The target is a response regulatory domain-containing protein from Actinomycetota.

Target sequence: MHSNAKILRAPPLLKRQSKTEKQPKPTQYRVLIVDDDPDAARLYGKLLRREGFEVAEVGDHQVALIALANEPEPISVLLASFSIAGTSACLKLLDSVRNHPQTAVMSTRVVLIIDTPKQQLFTWQSGVDDVLLRPFNASEMVELVIAAALRPDGDRPLYRRQNIDAIRDSAERPTTDVISSDTDSALVSFH

Starting minibinder: MDVEKMSLDEIVDEVFRLEDKREDGEISEEEREVLKELYERLKRINGWISNFLKDYFEKRRAR

Predicted complex (target, then binder):
């Protein structure tokens, strides 16, 4: 039996680094955590601080936007979870970030924690930098935050496209689905 | 120390401290019992948090 058949999508493979994409790096990466469950926000913050990040924790959409716009040093990654309000609150925050009039806010690297696989495609199409699906472990959270922080700006659209393609490929199983054409009307698939 | 009066922050900080001592081989039998009590308190507050921290330290030890 093959319980190891489901290999997670590997990170984008870059054969070489472009020297022209290197920028002066911040001396420490800064993470803003948003979660309306204060216990979750504190826990994630303690773990990320232990891993070497500088961390701020907020519980509210509006407070998160204010922090992004007014921090004297740039926020490297926004980690948004909204454990109580759920994925819709994450997506509303992402939309506000991507439509923000300040370019520094609009271009913030965003990692969302979401609750259902059905929302993955829309989340990626909304401009997220990475998605973490519950349930997850602390190592997965830390690894995705690190990866998002380090991803060169030029690779962000490619990484997003690769994840969109992977989700679409997984959703399209080869079957005789002509008879059961009602499998998925909730996905935003514009073909 | 009275675990029942500790805040979540205090419980998590003490779990970090005692787990580090356990990894270093310096944890006493009394401290091992306190660590067990801290995890039981976390479980009563939120079972998800207790499991999340146990898993974090188990994976660190597996390295």
């Amino acid at each position: 039996m093959h319980s190891n058949a489901k290999i997670l999508r590997a990170p984008p493979l870059l054969k070489r680094q472009s020297k022209t994409e290197k920028q002066p790096k911040p001396t420490q990466y800064r993470v803003l955590i948003v979660d309306d469950d204060p216990d979750a926000a504190r826990l994630y913050g303690k773990l990320l601080r232990r891993e070497g990040f500088e961390v701020a924790e907020v519980g509210d959409h509006q407070v998160a936007l204010i922090a992004l716009a007014n921090e004297p040093e740039p926020i490297s990654v926004l980690l948004a979870s909204f454990s109580i309000a759920g994925t819709s609150a994450c997506l509303k925050l992402l939309d506000s970030v991507r439509n923000h009039p300040q370019t520094a806010v609009m271009s913030t690297r965003v990692v969302l924690i979401i609750d259902t696989p059905k929302q993955q495609l829309f989340t990626w199409q909304s401009g997220v930098d990475d998605v973490l699906l519950r349930p997850f472990n602390a190592s997965e959270m830390v690894e995705l935050v690190i990866a998002a922080a380090l991803r060169p700006d030029g690779d962000r659209p490619l990484y997003r496209r690769q994840n969109i393609d992977a989700i679409r490929d997984s959703a399209e199983r080869p079957t005789t689905d002509v008879i059961s054409s009602d499998t998925d009307s909730a996905l935003v698939s514009f073909h | 120390m009275d675990v029942e009066k500790m805040s979540l922050d205090e419980i998590v900080d003490e779990v970090f401290r005692l787990e580090d001592k356990r990894e270093d081989g310096e944890i006493s039998e009394e401290e091992r019992e306190v660590l067990k009590e801290l995890y039981e308190r976390l479980k009563r507050i939120n079972g998800w948090i207790s499991n999340f921290l146990k898993d974090y330290f188990e994976k660190r030890r597996a390295r």

Every structure and every effect on binding described here is a computed prediction, not a measurement.

## Positions 16 and 55

What does F16Y+D55F, in the binder's first and third helices, do to the starting design?

Result: The mutant ranks far lower, and the start remains the running best. Binder Phe16 lies against target Lys46, Leu47 and Arg50, while Asp55 only grazes target Asn137 and Ala138. The mutant has no reliable docked structure, so we cannot tell whether the added hydroxyl or the new ring is responsible.

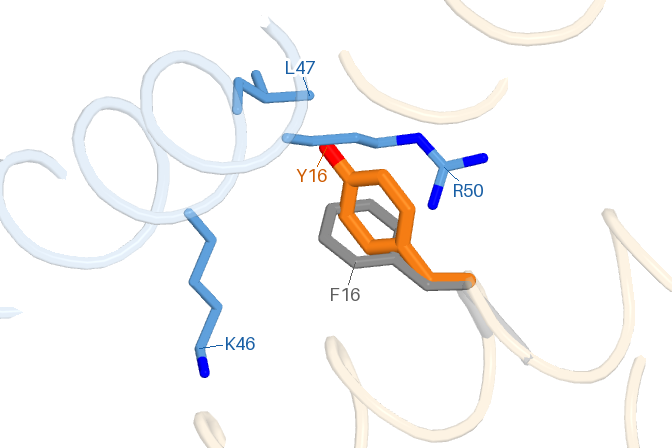
F16Y overlaid on the earlier pose, with the old side chain gray, the new one orange, and target Lys46, Leu47 and Arg50 blue. In every panel, a dashed line is a polar contact in that particular model; some don't hold up in repeat predictions, and the text doesn't count them.

## Positions 49 and 60

How does I49L+R60H, both in the third helix, compare?

Result: We expect a weaker binder. Leu49 meets target Leu43, as Ile49 does. His60 removes a positive charge near target Arg50 but hardly reaches Arg50 or Glu51, and binder Glu23 gains a salt bridge to Arg50. These contacts do not explain the drop.

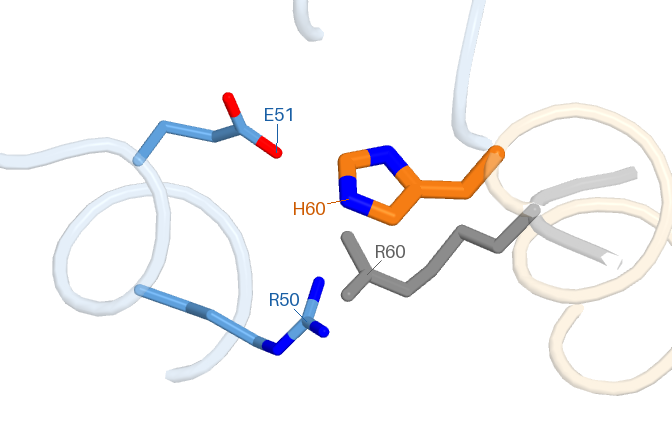
R60H beside target Arg50 and Glu51.

## Position 45

What follows from I45K, which puts a charge in the second helix?

Result: It ranks higher and becomes the running best. Neither Ile45 nor Lys45 keeps a steady hold on the target. Elsewhere, binder Arg60 gains a salt bridge to target Glu51, while binder Tyr56 stops leaning on target Arg50. The benefit is probably indirect, perhaps a small shift in how the helices sit.

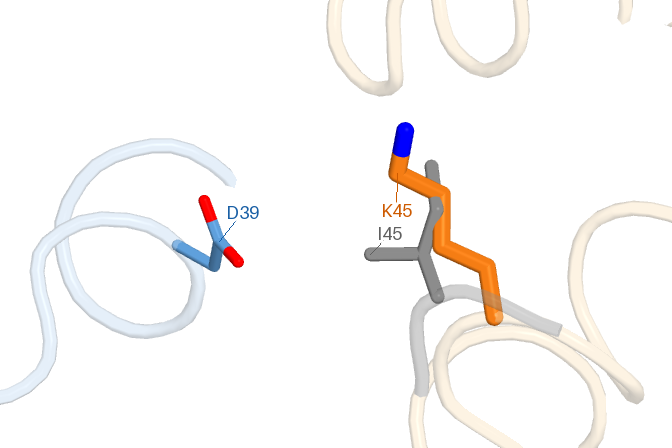
I45K with target Asp39.

## Positions 8 and 49

Does exchanging leucine and isoleucine matter, as in L8I+I49L?

Result: The mutant is expected to be a much weaker binder. Position 8, in the first helix, still touches target Asp39, and position 49 still touches target Leu43, but binder Leu53 loses Leu43. These isomers branch at different carbons, which may disturb the packing, though neither replacement is tested alone.

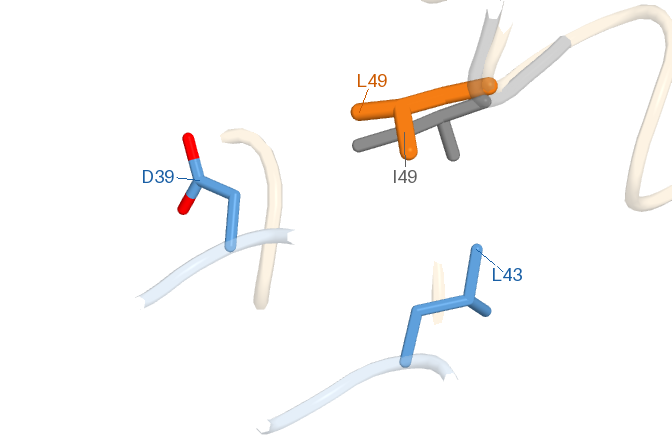
I49L with target Asp39 and Leu43.

## Positions 16 and 20

Where does F16R+D20I, both in the first helix, leave us?

Result: It ranks far below the running best. No dependable pose emerges, so we reason from the old contacts. Arg16 would bring a positive charge toward target Lys46 and Arg50, and Ile20 cannot make the salt bridge that Asp20 forms with Arg50. Either could be costly on this basic patch.

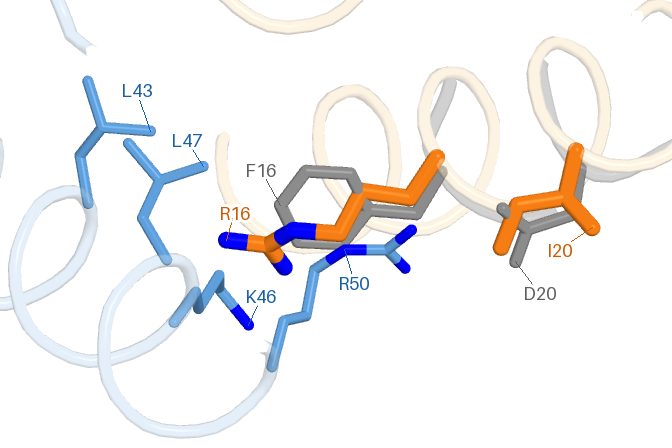
F16R+D20I overlaid on the earlier pose, with target Leu43, Lys46, Leu47 and Arg50.

## Position 60

What happens when R60A shortens a side chain late in the third helix?

Result: A weaker binder is predicted. Arg60 sits near the like charge of target Arg50 but pairs with target Glu51, whereas Ala60 makes no lasting contact. This single replacement suggests that the salt bridge outweighs the repulsion.

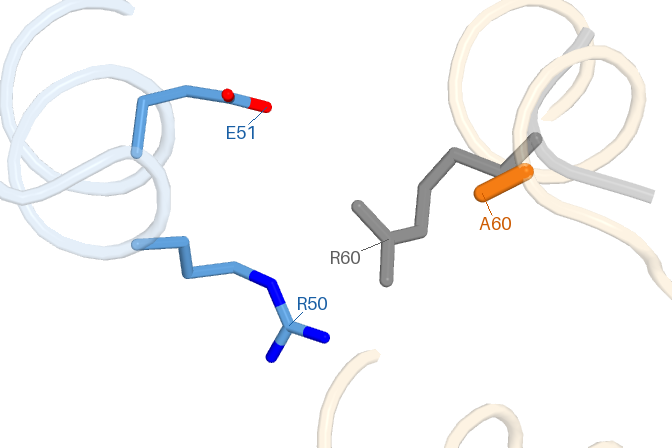
R60A near target Arg50 and Glu51.

## Position 52

How does F52V, in the middle of the third helix, fare?

Result: The mutant ranks lower. Phe52 nestles among target Leu43, Tyr44, Leu47, Phe136, Asn137, Ala138 and Met141, while Val52 reaches only Leu43. Binder Asp9 also stops packing against target Arg42. Valine is hydrophobic but apparently too small to fill this largely nonpolar pocket.

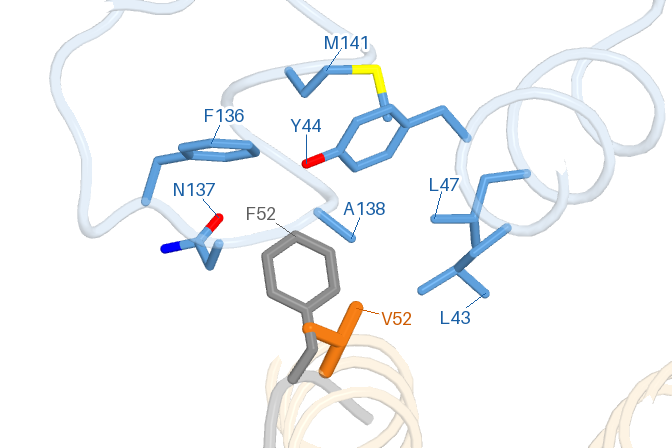
F52V among target Leu43, Tyr44, Leu47, Phe136, Asn137, Ala138 and Met141.

## Positions 55 and 59

What if D55N+K59W removes two charges from the third helix?

Result: This mutant is expected to be a stronger binder and takes over as the running best. Asn55 keeps aspartate's contact with target Asn137 and its hydrogen bond to the Ala138 backbone, and adds bonds to the backbone and side chain of Ser139. Lys59 rests on Ser139 alone, but Trp59 also covers target Glu51, Val142 and Glu143, hydrogen bonding to the last.

Binder Tyr56 now packs and hydrogen bonds with target Arg50, and binder Arg63 pairs with Glu51, although Asp9 and Leu53 lose some packing. The amide's ability to donate hydrogen bonds and the indole's broad surface may both help.

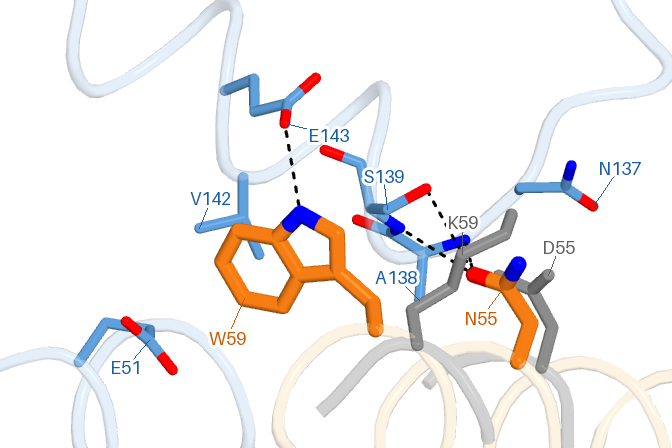
D55N+K59W with target Glu51, Asn137, Ala138, Ser139, Val142 and Glu143.

## Positions 49 and 56

What is the effect of two smaller side chains in the third helix, I49V+Y56H?

Result: The design ranks much lower. Val49 still touches target Leu43. His56 keeps target Leu47 and Ala138 but gives up tyrosine's packing and hydrogen bonds with Arg50 and Glu51. Binder Phe52 and Trp59 lose target Met141 and Val142 respectively, though Leu53 regains Leu43. Histidine's shorter reach is a plausible cause, but valine may contribute.

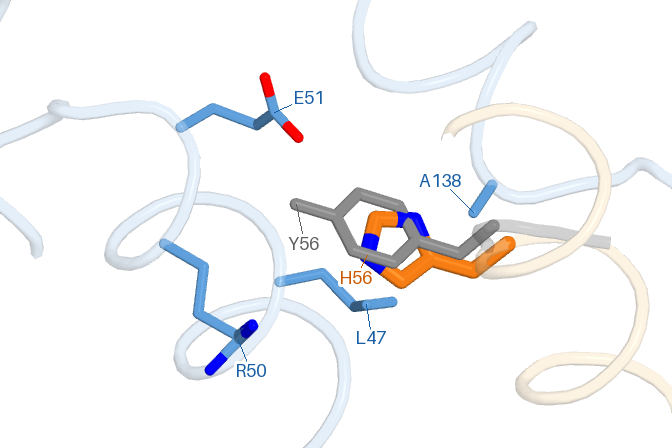
Y56H with target Leu47, Arg50, Glu51 and Ala138.

## Position 61

Does R61A, near the end of the third helix, make a difference?

Result: The ranking is about the same, so the running best stands. Neither Arg61 nor Ala61 engages the target steadily. Binder Tyr56 loses its hydrogen bond to target Arg50, evidently at little cost.

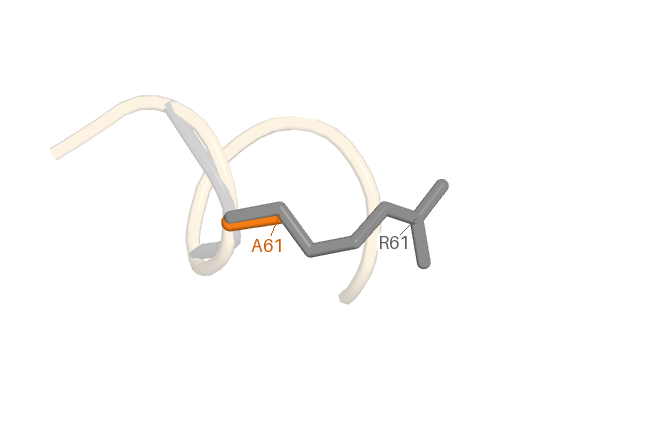
R61A, with the old binder overlaid on the new pose and no target residue close enough to draw.

## Position 9

What does D9W do early in the first helix?

Result: Predicted binding is essentially unchanged, and the replacement is not kept. Asp9 forms salt bridges with target Arg42 and Lys46. Trp9 instead lies across Asp39, Arg42, Leu43 and Lys46, hydrogen bonding to Asp39. Binder Leu53 gains Leu43, while Leu8 loses Asp39 and Tyr56 its bond to Arg50. Added packing seems to offset the lost charge pairing.

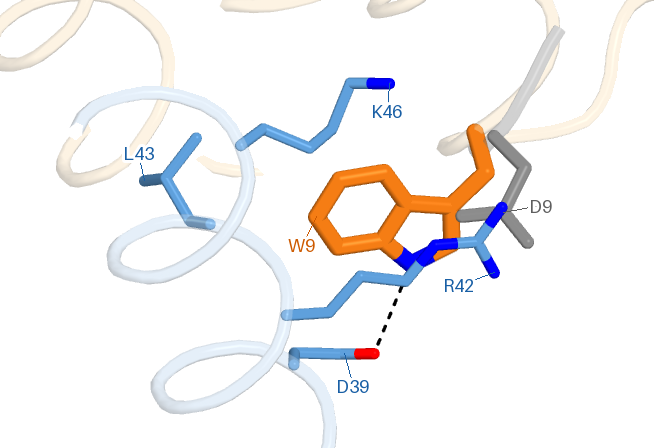
D9W with target Asp39, Arg42, Leu43 and Lys46, the old binder overlaid on the new pose.

## Positions 16 and 59

How does the binder respond to F16S+W59H, which replaces two large aromatics?

Result: It ranks about level with the running best, which stays. Ser16 just brushes target Arg50, and His59 retains only target Ser139. Binder Tyr56 gains target Val142 but loses its bond to Arg50, and Leu53 gains target Leu43. The contacts do not explain why so much lost packing costs so little.

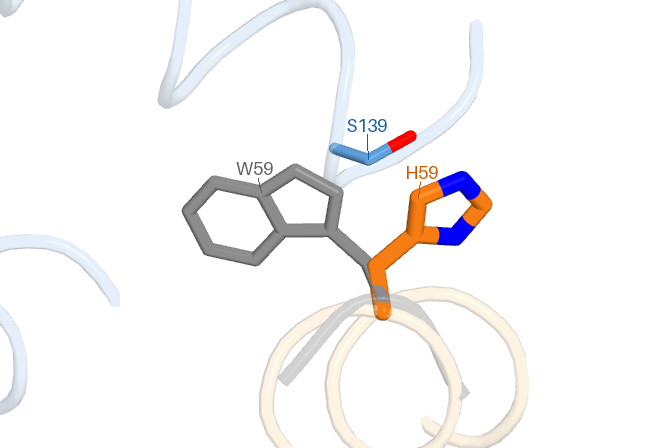
W59H with target Ser139, the old binder overlaid on the new pose.

## Positions 9 and 53

What about the neutral polar replacements D9S+L53Q?

Result: This one is expected to be a weaker binder. Ser9 forfeits the salt bridges to target Arg42 and Lys46, without tryptophan's bulk to compensate. Gln53 loses leucine's light touch on target Leu43 and Leu47. Binder Asp13 picks up Arg42 and Phe16 picks up Leu43, apparently not enough, and Tyr56 loses its bond to Arg50. Either replacement could be responsible.

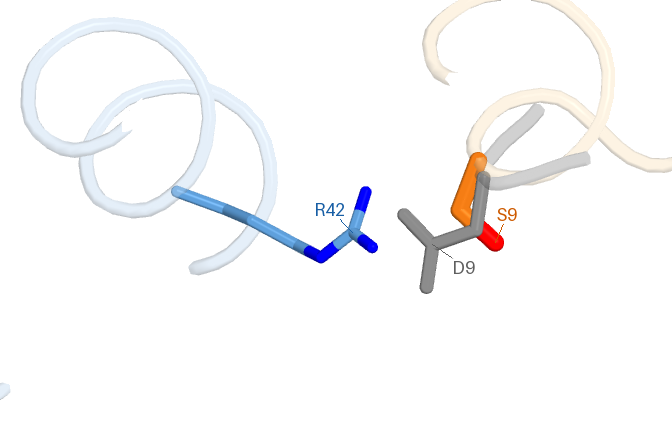
D9S with target Arg42, the old binder overlaid on the new pose.

## Positions 12 and 49

How does V12A+I49L, spanning the first and third helices, turn out?

Result: It ranks lower. Val12 rests on target Leu43 and Lys46, which Ala12 no longer holds, while Leu49 keeps Leu43. Binder Trp48 loses target Ala40 and Tyr44, and Leu8 loses Asp39, although Tyr56 gains Val142. This end of the interface seems to loosen. Every mutant containing I49L ranks lower, but always with a second replacement.

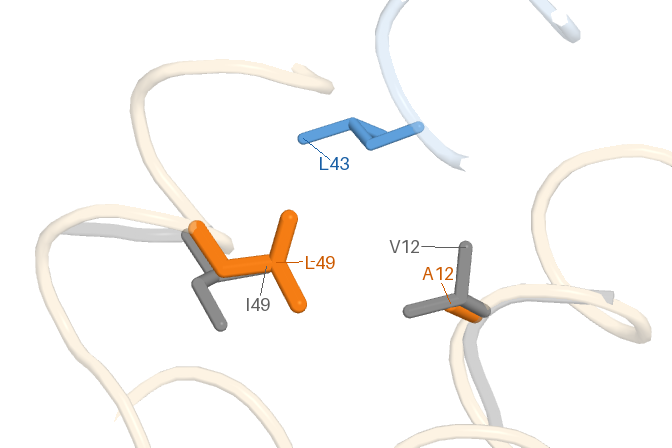
V12A+I49L with target Leu43, the old binder overlaid on the new pose.

## Positions 16 and 63

What comes of F16I+R63Q, in the first helix and at the binder's C-terminus?

Result: A stronger binder is expected, and it becomes the running best. Ile16 stays against target Lys46 and Arg50 but leaves Leu47. Gln63 gives up arginine's salt bridge to target Glu51 and only skims Ala10. Binder Leu53 settles onto target Leu43. A compact side chain at 16 may let the helices seat better, but the contacts cannot apportion the credit.

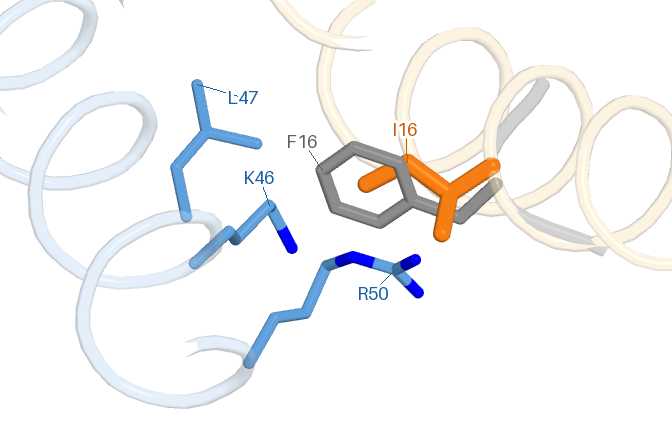
F16I with target Lys46, Leu47 and Arg50, the old binder overlaid on the new pose.

## What the target wants

The overall best design carries F16I+I45K+D55N+K59W+R63Q. It ranks far higher than the start, and its interface is predicted with confidence.

Final sequence: MDVEKMSLDEIVDEVIRLEDKREDGEISEEEREVLKELYERLKRKNGWISNFLKNYFEWRRAQ

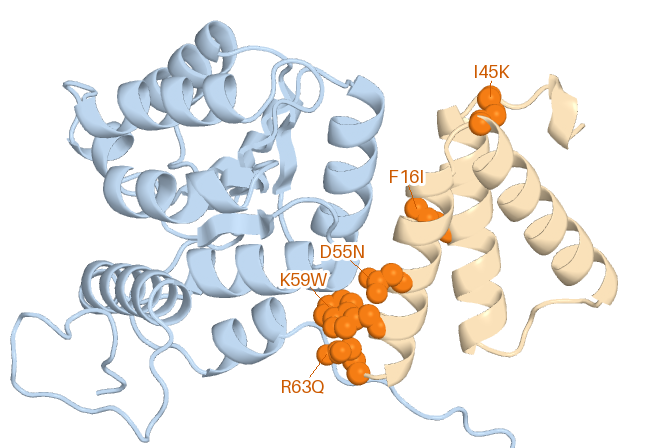
The final complex, with the target pale blue, the binder pale orange and side chains that differ from the start as orange spheres.

The predictions favor a large aromatic at binder position 52, filling the pocket around target Leu43, Tyr44, Leu47 and Phe136. Binder Val12, Trp48, Ile49 and Leu53 supply the surrounding hydrophobic contact. Further along, they favor binder Tyr56 and Arg60 reaching target Glu51, and Asn55 with Trp59 against target Asn137 to Glu143, though histidine at 59 is tolerated alongside Ser16.

The target's basic Arg42, Lys46 and Arg50 are met by acidic binder residues at 9, 13 and 20, with tryptophan an even trade at 9. Position 16 needs no ring, and the best design has isoleucine there. Lys45 appears to help indirectly.

The predictions argue against shrinking Phe52 or Arg60. With less certainty, since these replacements come in pairs, they also discourage shrinking Val12 or Tyr56, replacing Ile49, and putting positive charge or removing acids opposite the target's basic patch.